# Tuning a minibinder against an allophanate hydrolase-related protein

The target was an allophanate hydrolase-related protein from Rhodoferax sp., possibly a single domain of it.

Target sequence: VPTVGATAHAPHRLPAAMPDTAAFPSGLVRVAVCGAHLSGLPLNWQLTQREARLVQSTHSAPCYQLFALPGGPPYRPGMLRVAEGGAAIELEVWELSAQNFGSFVAAIPAPLGIGSVELTDGSQVQGFVCEAYATSLAKDISHLGGWRAYLRSIASNTARA

Starting binder: NNSFEEDFDYIYEMAYQIAEAMFEPIYKEYKDEITEEEAAEIYQALFELMRKLLILLYLQIHQ

Co-folded model of the target and the binder:
């Protein structure tokens, strides 16, 4: 929609250099994932169908808790930043277009969302975070260091049973 | 010769690849008729079924 002629009283009445409403930039955005979207896990297709590419396998700063959220399938963790007593959590950083990032984020169910995640090298990236209210009924799996390690632990217990 | 962790990682990779092969063509044909959350439920269920079958085969081979 052209911005020429829009007024501040109504968006279509003033000539404006730029609209006040959000526009989807064409650049690339990075997103950190910690759970079912990891490569080789069952929601990774949500990234690859959006032409995302893996750019980094890394860990969060040691300031996060990880929880196995109730519910599913699909089964998902929740990652929560904490002031003390956190761990470094296994992450992958994926890169995709801003438009595809928008549709990816729109598909995220509560209690998950996207917020700023600190990586082990001190940099910040958008990534999955969990609202605190959801963690009170969830198993704390932070000591395992990541979702893959958790999945291995429950699969190993099944194999031994 | 594989480590214990490598065996389970391999099972997960195979389960994902099988589930994807089974569902991706169906999802692409019907993607306008189901939500992504509905597709995610189906993907996870297929993945879990395949993972469980592969674990049983693993136990049979290693007993």
């Amino acid at each position: 929609v052209p911005t020429v002629g829009a007024t501040a009283h109504a968006p279509h009445r003033l000539p404006a250099a730029m609209p006040d409403t959000a526009a989807f930039p064409s650049g690339l955005v990075r997103v950190a994932v910690c759970g079912a979207h990891l490569s080789g896990l069952p929601l990774n297709w949500q990234l690859t169908q959006r032409e995302a590419r893996l750019v980094q396998s890394t860990h969060s700063a040691p300031c996060y808790q990880l929880f196995a959220l109730p519910g599913g399938p699909p089964y998902r963790p929740g990652m929560l930043r904490v002031a003390e007593g956190g761990a470094a959590i296994e992450l992958e950083v994926w890169e995709l277009s801003a438009q595809n990032f928008g549709s990816f984020v729109a598909a995220i169910p509560a209690p998950l969302g996207i917020g700023s995640v600190e990586l082990t090298d001190g940099s910040q990236v958008q990534g999955f975070v969990c609202e605190a209210y959801a963690t009170s009924l969830a198993k704390d799996i932070s000591h395992l260091g990541g979702w893959r390690a958790y999945l291995r632990s429950i699969a190993s217990n099944t194999a031994r049973a | 010769n594989n480590s214990f962790e490598e065996d389970f990682d391999y099972i997960y990779e195979m389960a994902y690849q099988i589930a994807e092969a089974m569902f991706e063509p169906i999802y692409k044909e019907y993607k306008d008729e189901i939500t992504e959350e509905e597709a995610a439920e189906i993907y996870q269920a297929l993945f879990e079924l395949m993972r469980k079958l592969l674990i049983l085969l693993y136990l049979q081979i290693h007993q």

The target's site offered nonpolar surfaces at L41, P42, W45 and P74, charges at R50 and R76, and a helical stretch from L151 to A159. The binder, 63 residues long, met it with two helices. All structures and outcomes here were computed, and none was measured.

## Mutant 1

E to V at position 13 came with E to P at position 37. Per the model, binding moved sharply downward, and no reliable bound arrangement emerged. Binder E13 had only grazed the target, but E37 had formed a salt bridge with target R76. Proline removed that charge and may also have distorted the second helix.

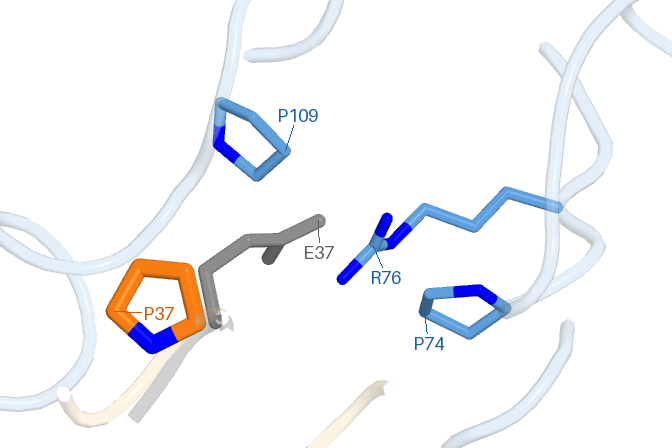
E to P at position 37, overlaid on the earlier pose, with the old side chain gray, the new one orange and target P74, R76 and P109 blue. Each close-up shows one of several predicted models, with close polar atoms joined by dashes; the text goes by what most predictions agree on, which may be fewer bonds.

## Mutant 2

Y to F at position 12 was predicted to leave the binder less able to bind. The ring, now without its hydroxyl, kept target L41 and L151 and added A155, while binder E5 lost contact with target R152. That loss may have outweighed the gain.

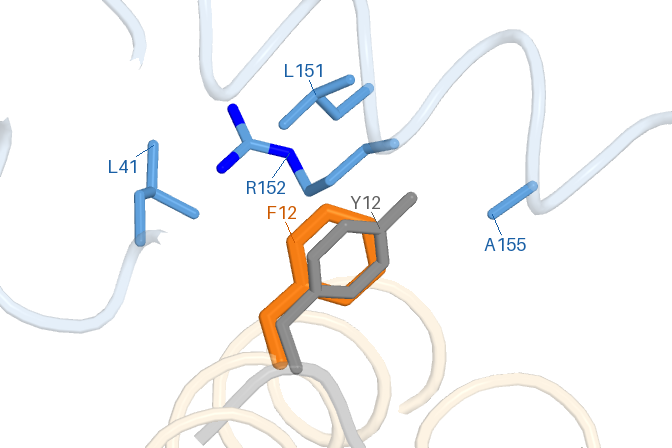
Y to F at position 12, beside target L41, L151, R152 and A155.

## Mutant 3

With Q to W at position 44 and F to I at position 47, the modelled interaction was severely undermined. Binder Q44 had nestled among target P42, P73, P74 and Y75, and binder F47 had rested on P42. The mutant could not be placed reliably, perhaps because tryptophan crowded those loops or isoleucine covered the proline poorly.

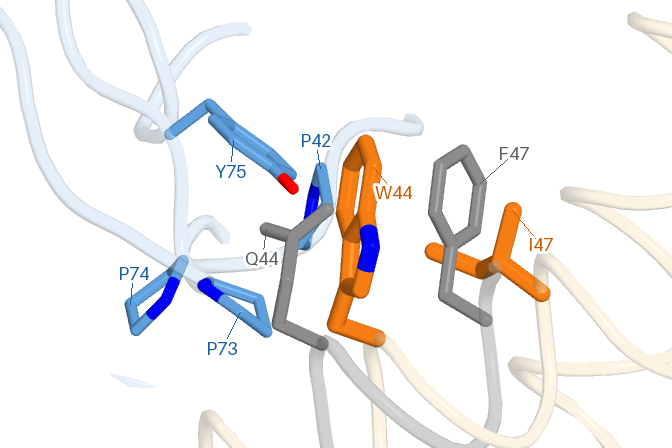
Q to W at position 44 and F to I at position 47, near target P42, P73, P74 and Y75.

## Mutant 4

In the prediction, Y to V at position 27 appeared to compromise binding badly, leaving the complex uncertain. Binder Y27 had leaned on target W45. Valine was probably too short to reach that ring, and it also suits helices less well.

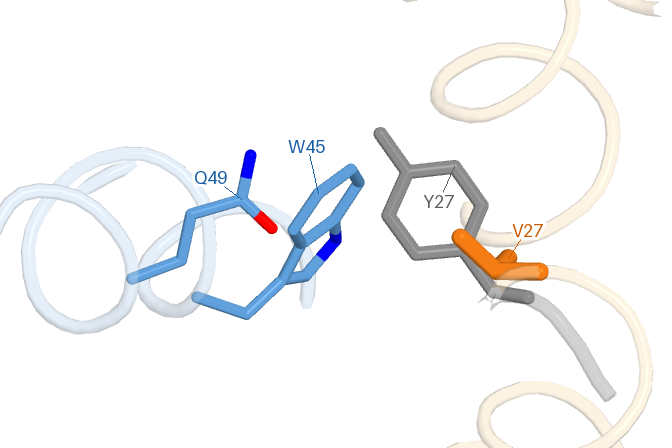
Y to V at position 27, with target W45 and Q49.

## Mutant 5

After E to D at position 5, F to L at position 8 and A to S at position 40, predicted binding deteriorated greatly. The original residues had touched target R152, the A155 and A159 pair, and P74, respectively. With no dependable structure, this mutant alone could not show which mutation mattered.

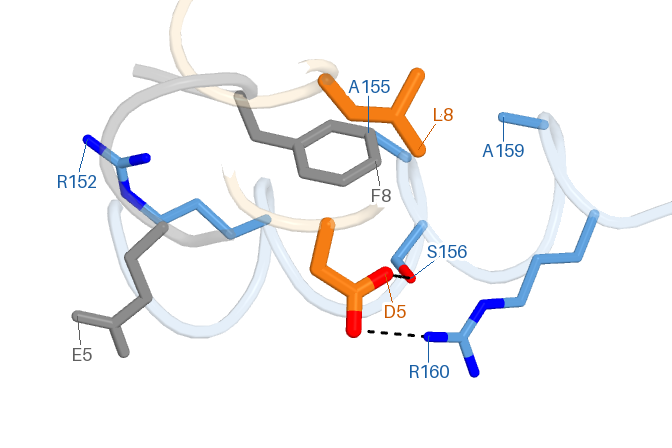
F to L at position 8 and E to D at position 5, facing target R152, A155, S156 and A159.

## Mutant 6

With A to S at position 40 alone, computed binding fell steeply, and the binder had no clear placement. Alanine's methyl group had sat against target P74, where a hydroxyl may have been costly to bury. This mutation could have been enough to account for the previous result.

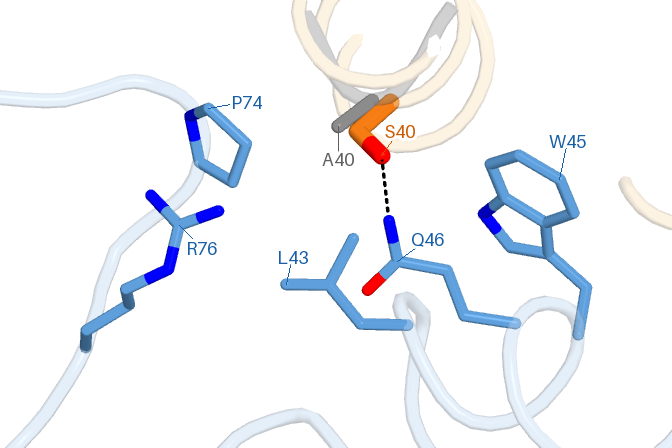
A to S at position 40, among target L43, W45, Q46, P74 and R76.

## Mutant 7

F to L at position 4, Y to F at position 27 and A to Q at position 40 were expected to leave the binder far less able to bind. The old side chains had met target S156, W45 and P74, respectively, and no trustworthy complex remained. Glutamine may have overfilled alanine's space, though its effect was not isolated.

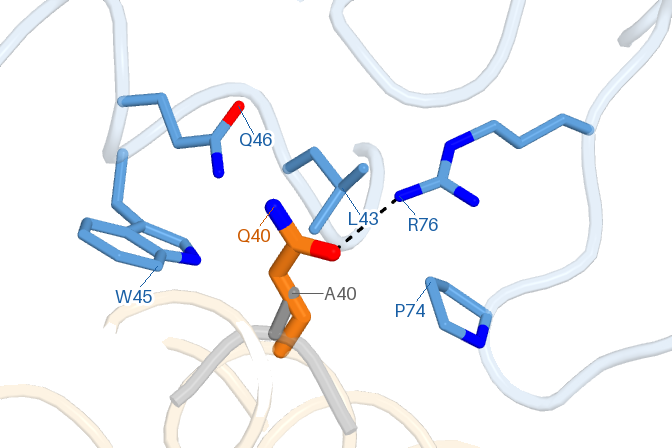
A to Q at position 40, among target L43, W45, Q46, P74 and R76.

## Mutant 8

Due to D to Y at position 9 and Y to F at positions 12 and 16, the predicted interaction was heavily undermined, and its geometry became unclear. The mutations removed the charge that paired binder D9 with target R152 and the hydroxyl with which binder Y16 could hydrogen-bond to the backbone of target W45. Either loss could have added to the penalty already seen at position 12.

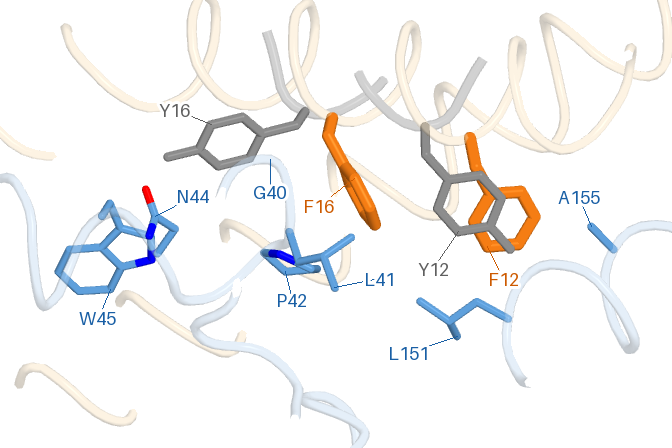
Y to F at positions 16 and 12, with target G40, L41, P42, W45 and L151.

## Mutant 9

Per the model, F to L at position 4 alone appeared to compromise binding severely, with no convincing complex. Binder F4 had touched only target S156, which does not explain so large an effect. Mutant 7 had carried this mutation too, so its glutamine need not have been responsible.

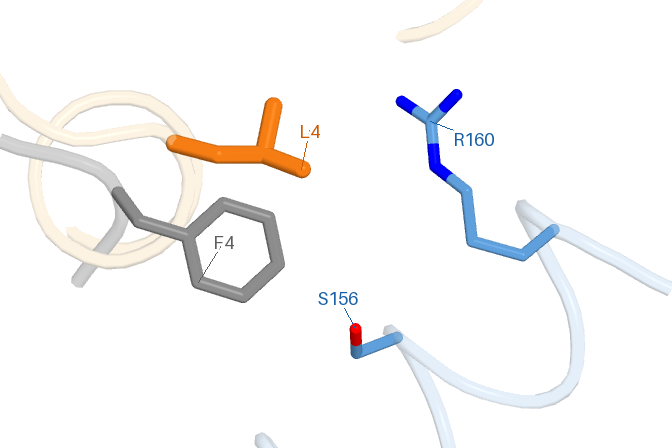
F to L at position 4, near target S156 and R160.

## Mutant 10

After E to Q at positions 13 and 37 and E to K at position 36, modelled binding deteriorated sharply, leaving no credible placement. Binder E36 had touched target W45, hydrogen-bonded to Q46 and Q49, and paired with R50, while binder E37 had paired with target R76. Removing both acids and putting lysine near an arginine probably turned attraction into repulsion.

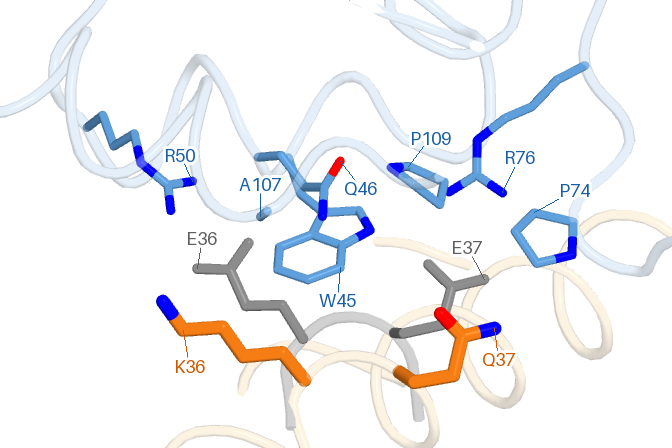
E to K at position 36 and E to Q at position 37, overlaid on the earlier pose near target W45, Q46, R50 and R76.

## Mutant 11

With I to V at position 55, predicted binding moved neither clearly up nor down. Neither side chain held a lasting contact with the target, which may be why trimming it mattered little. The starting binder remained the best design so far.

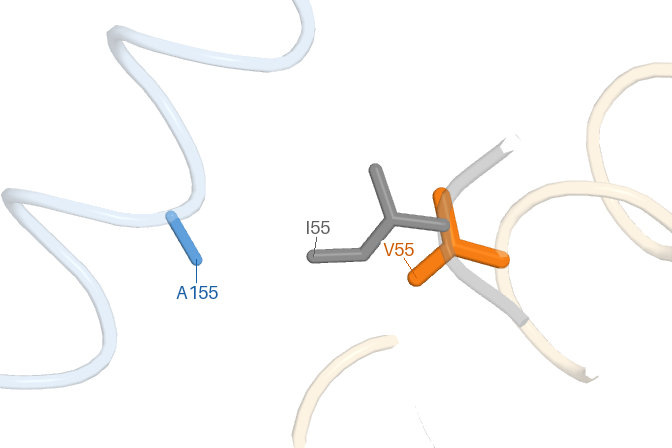
I to V at position 55, with target A155.

## Mutant 12

F to L at position 8, Q to D at position 17 and E to K at position 20 were predicted to leave the binder better able to bind. Position 8 kept target A155 and exchanged A159 for R152, whose long carbon chain can support a leucine. Further along the first helix, D17 made no stable contact and K20 just brushed target T48. No single mutation could be credited, and all three were carried forward.

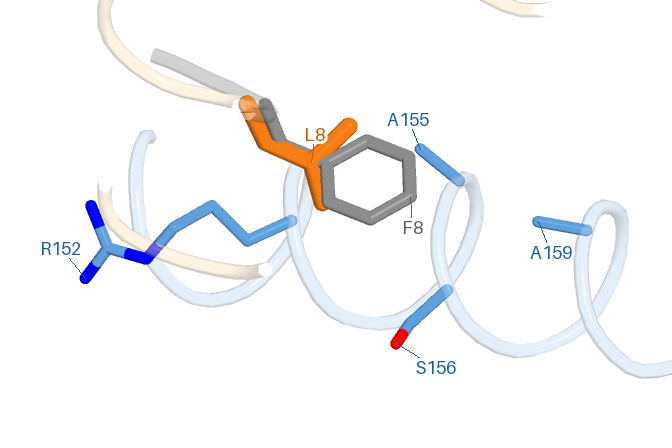
F to L at position 8, facing target R152, A155, S156 and A159.

## Mutant 13

Due to Y to M at position 43, the computed interaction was greatly reinforced. Tyrosine had touched target W45, whereas methionine reached both W45 and P42. Elsewhere, binder F23 gained contact with target W45, binder E36 settled against target Q46, and binder Q44 hydrogen-bonded to the backbone of target Y75. The slimmer, flexible side chain probably let both helices seat more closely. This became the best design so far.

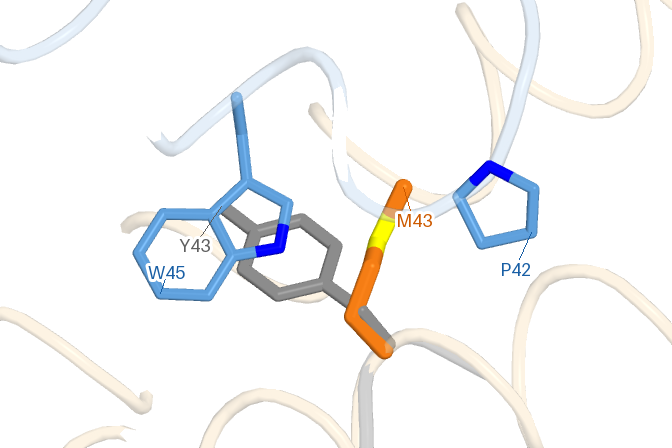
Y to M at position 43, beside target P42 and W45.

## Mutant 14

In the prediction, Y to M at position 12 appeared to be neutral. Binder Y12 had touched target L41 and L151 and by now also hydrogen-bonded to the L151 backbone. Methionine kept only the packing with L151, but binder D9 gained packing with target R152, perhaps compensating. Tyrosine was retained.

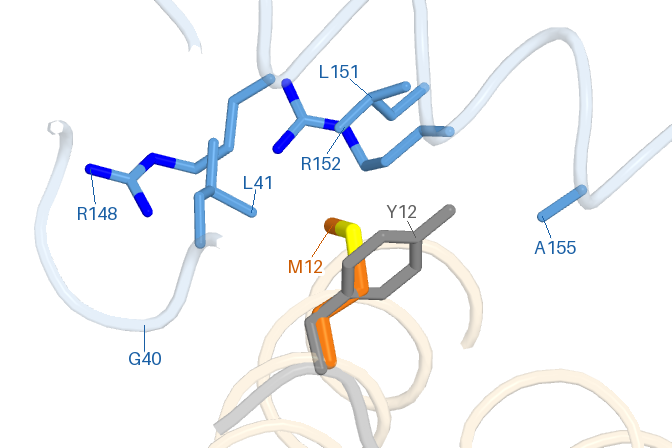
Y to M at position 12, with target L41, R148, L151 and R152.

## Mutant 15

After Y to F at position 12 and F to W at position 47, predicted binding improved. Binder F12 gave up the backbone hydrogen bond, kept target L41 and L151, and added R152. Binder W47 kept target P42, extended onto L41 and hydrogen-bonded to the backbone of G40, which phenylalanine's ring cannot do.

Those contacts suggest a role for tryptophan, but it was never tested alone, and F12 had been unfavorable in a different background. Both mutations were carried forward.

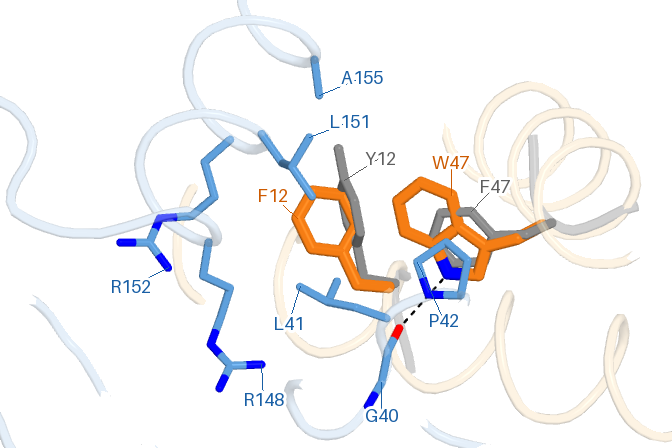
Y to F at position 12 and F to W at position 47, with target G40, L41, P42, L151 and R152.

## Mutant 16

Per the model, binding after R to F at position 51 stayed about level. Phenylalanine rested on target A155, which arginine had only skimmed, and binder F12 and E13 gained target R148 and S39, respectively. However, binder K20 lost its contact with target W45, and binder Q44 lost its hydrogen bond to target Y75. Gains and losses seemingly cancelled, and the mutation was not kept.

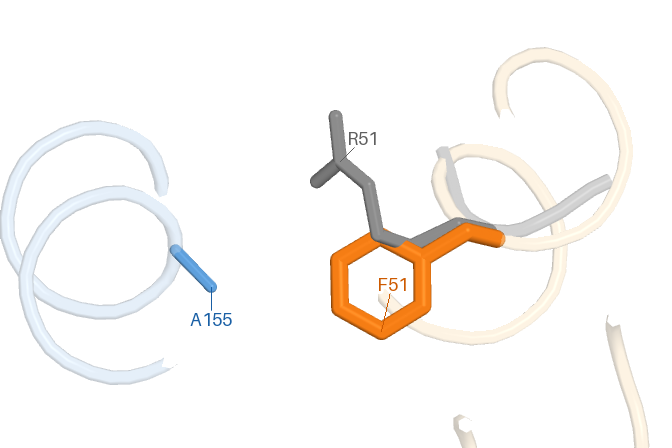
R to F at position 51, beside target A155.

## The final design and what the target wants

Mutant 15 was the best overall, with a confidently modelled interface and far better predicted binding than the start. It carried L8, F12, D17, K20, M43 and W47.

Final binder: NNSFEEDLDYIFEMAYDIAKAMFEPIYKEYKDEITEEEAAEIMQALWELMRKLLILLYLQIHQ

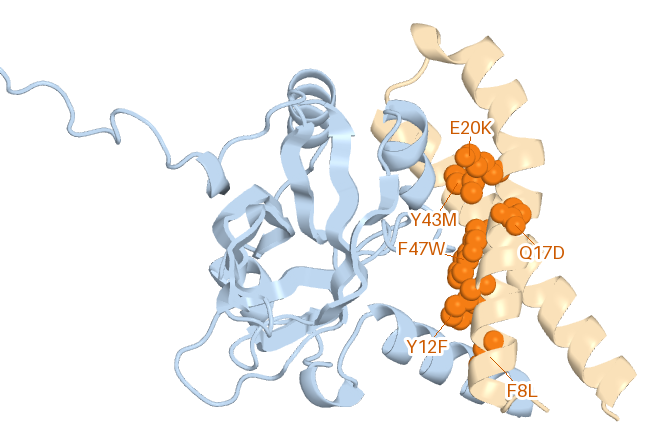
The final complex, with the target pale blue, the binder pale orange and the mutated side chains as orange spheres.

The predictions favored nonpolar cover over target L41, P42 and W45. On the binder, that meant flexible methionine at 43, tyrosine over valine at 27, and alanine over serine at 40. The favored design also anchored itself to the target's backbone through Y16, Q44 and W47, and faced target R152, R50 and R76 with the acids D9, E36 and E37, although these positions were only mutated in combinations.

Along the target's helix from L151 to A159, the predictions favored keeping phenylalanine at binder position 4, accepted leucine at 8, and allowed several large hydrophobic residues at 12, depending on context. They disfavored combinations that removed the paired acids, put proline at 37 or placed tryptophan at 44, and showed no clear benefit from the mutations at 51 and 55.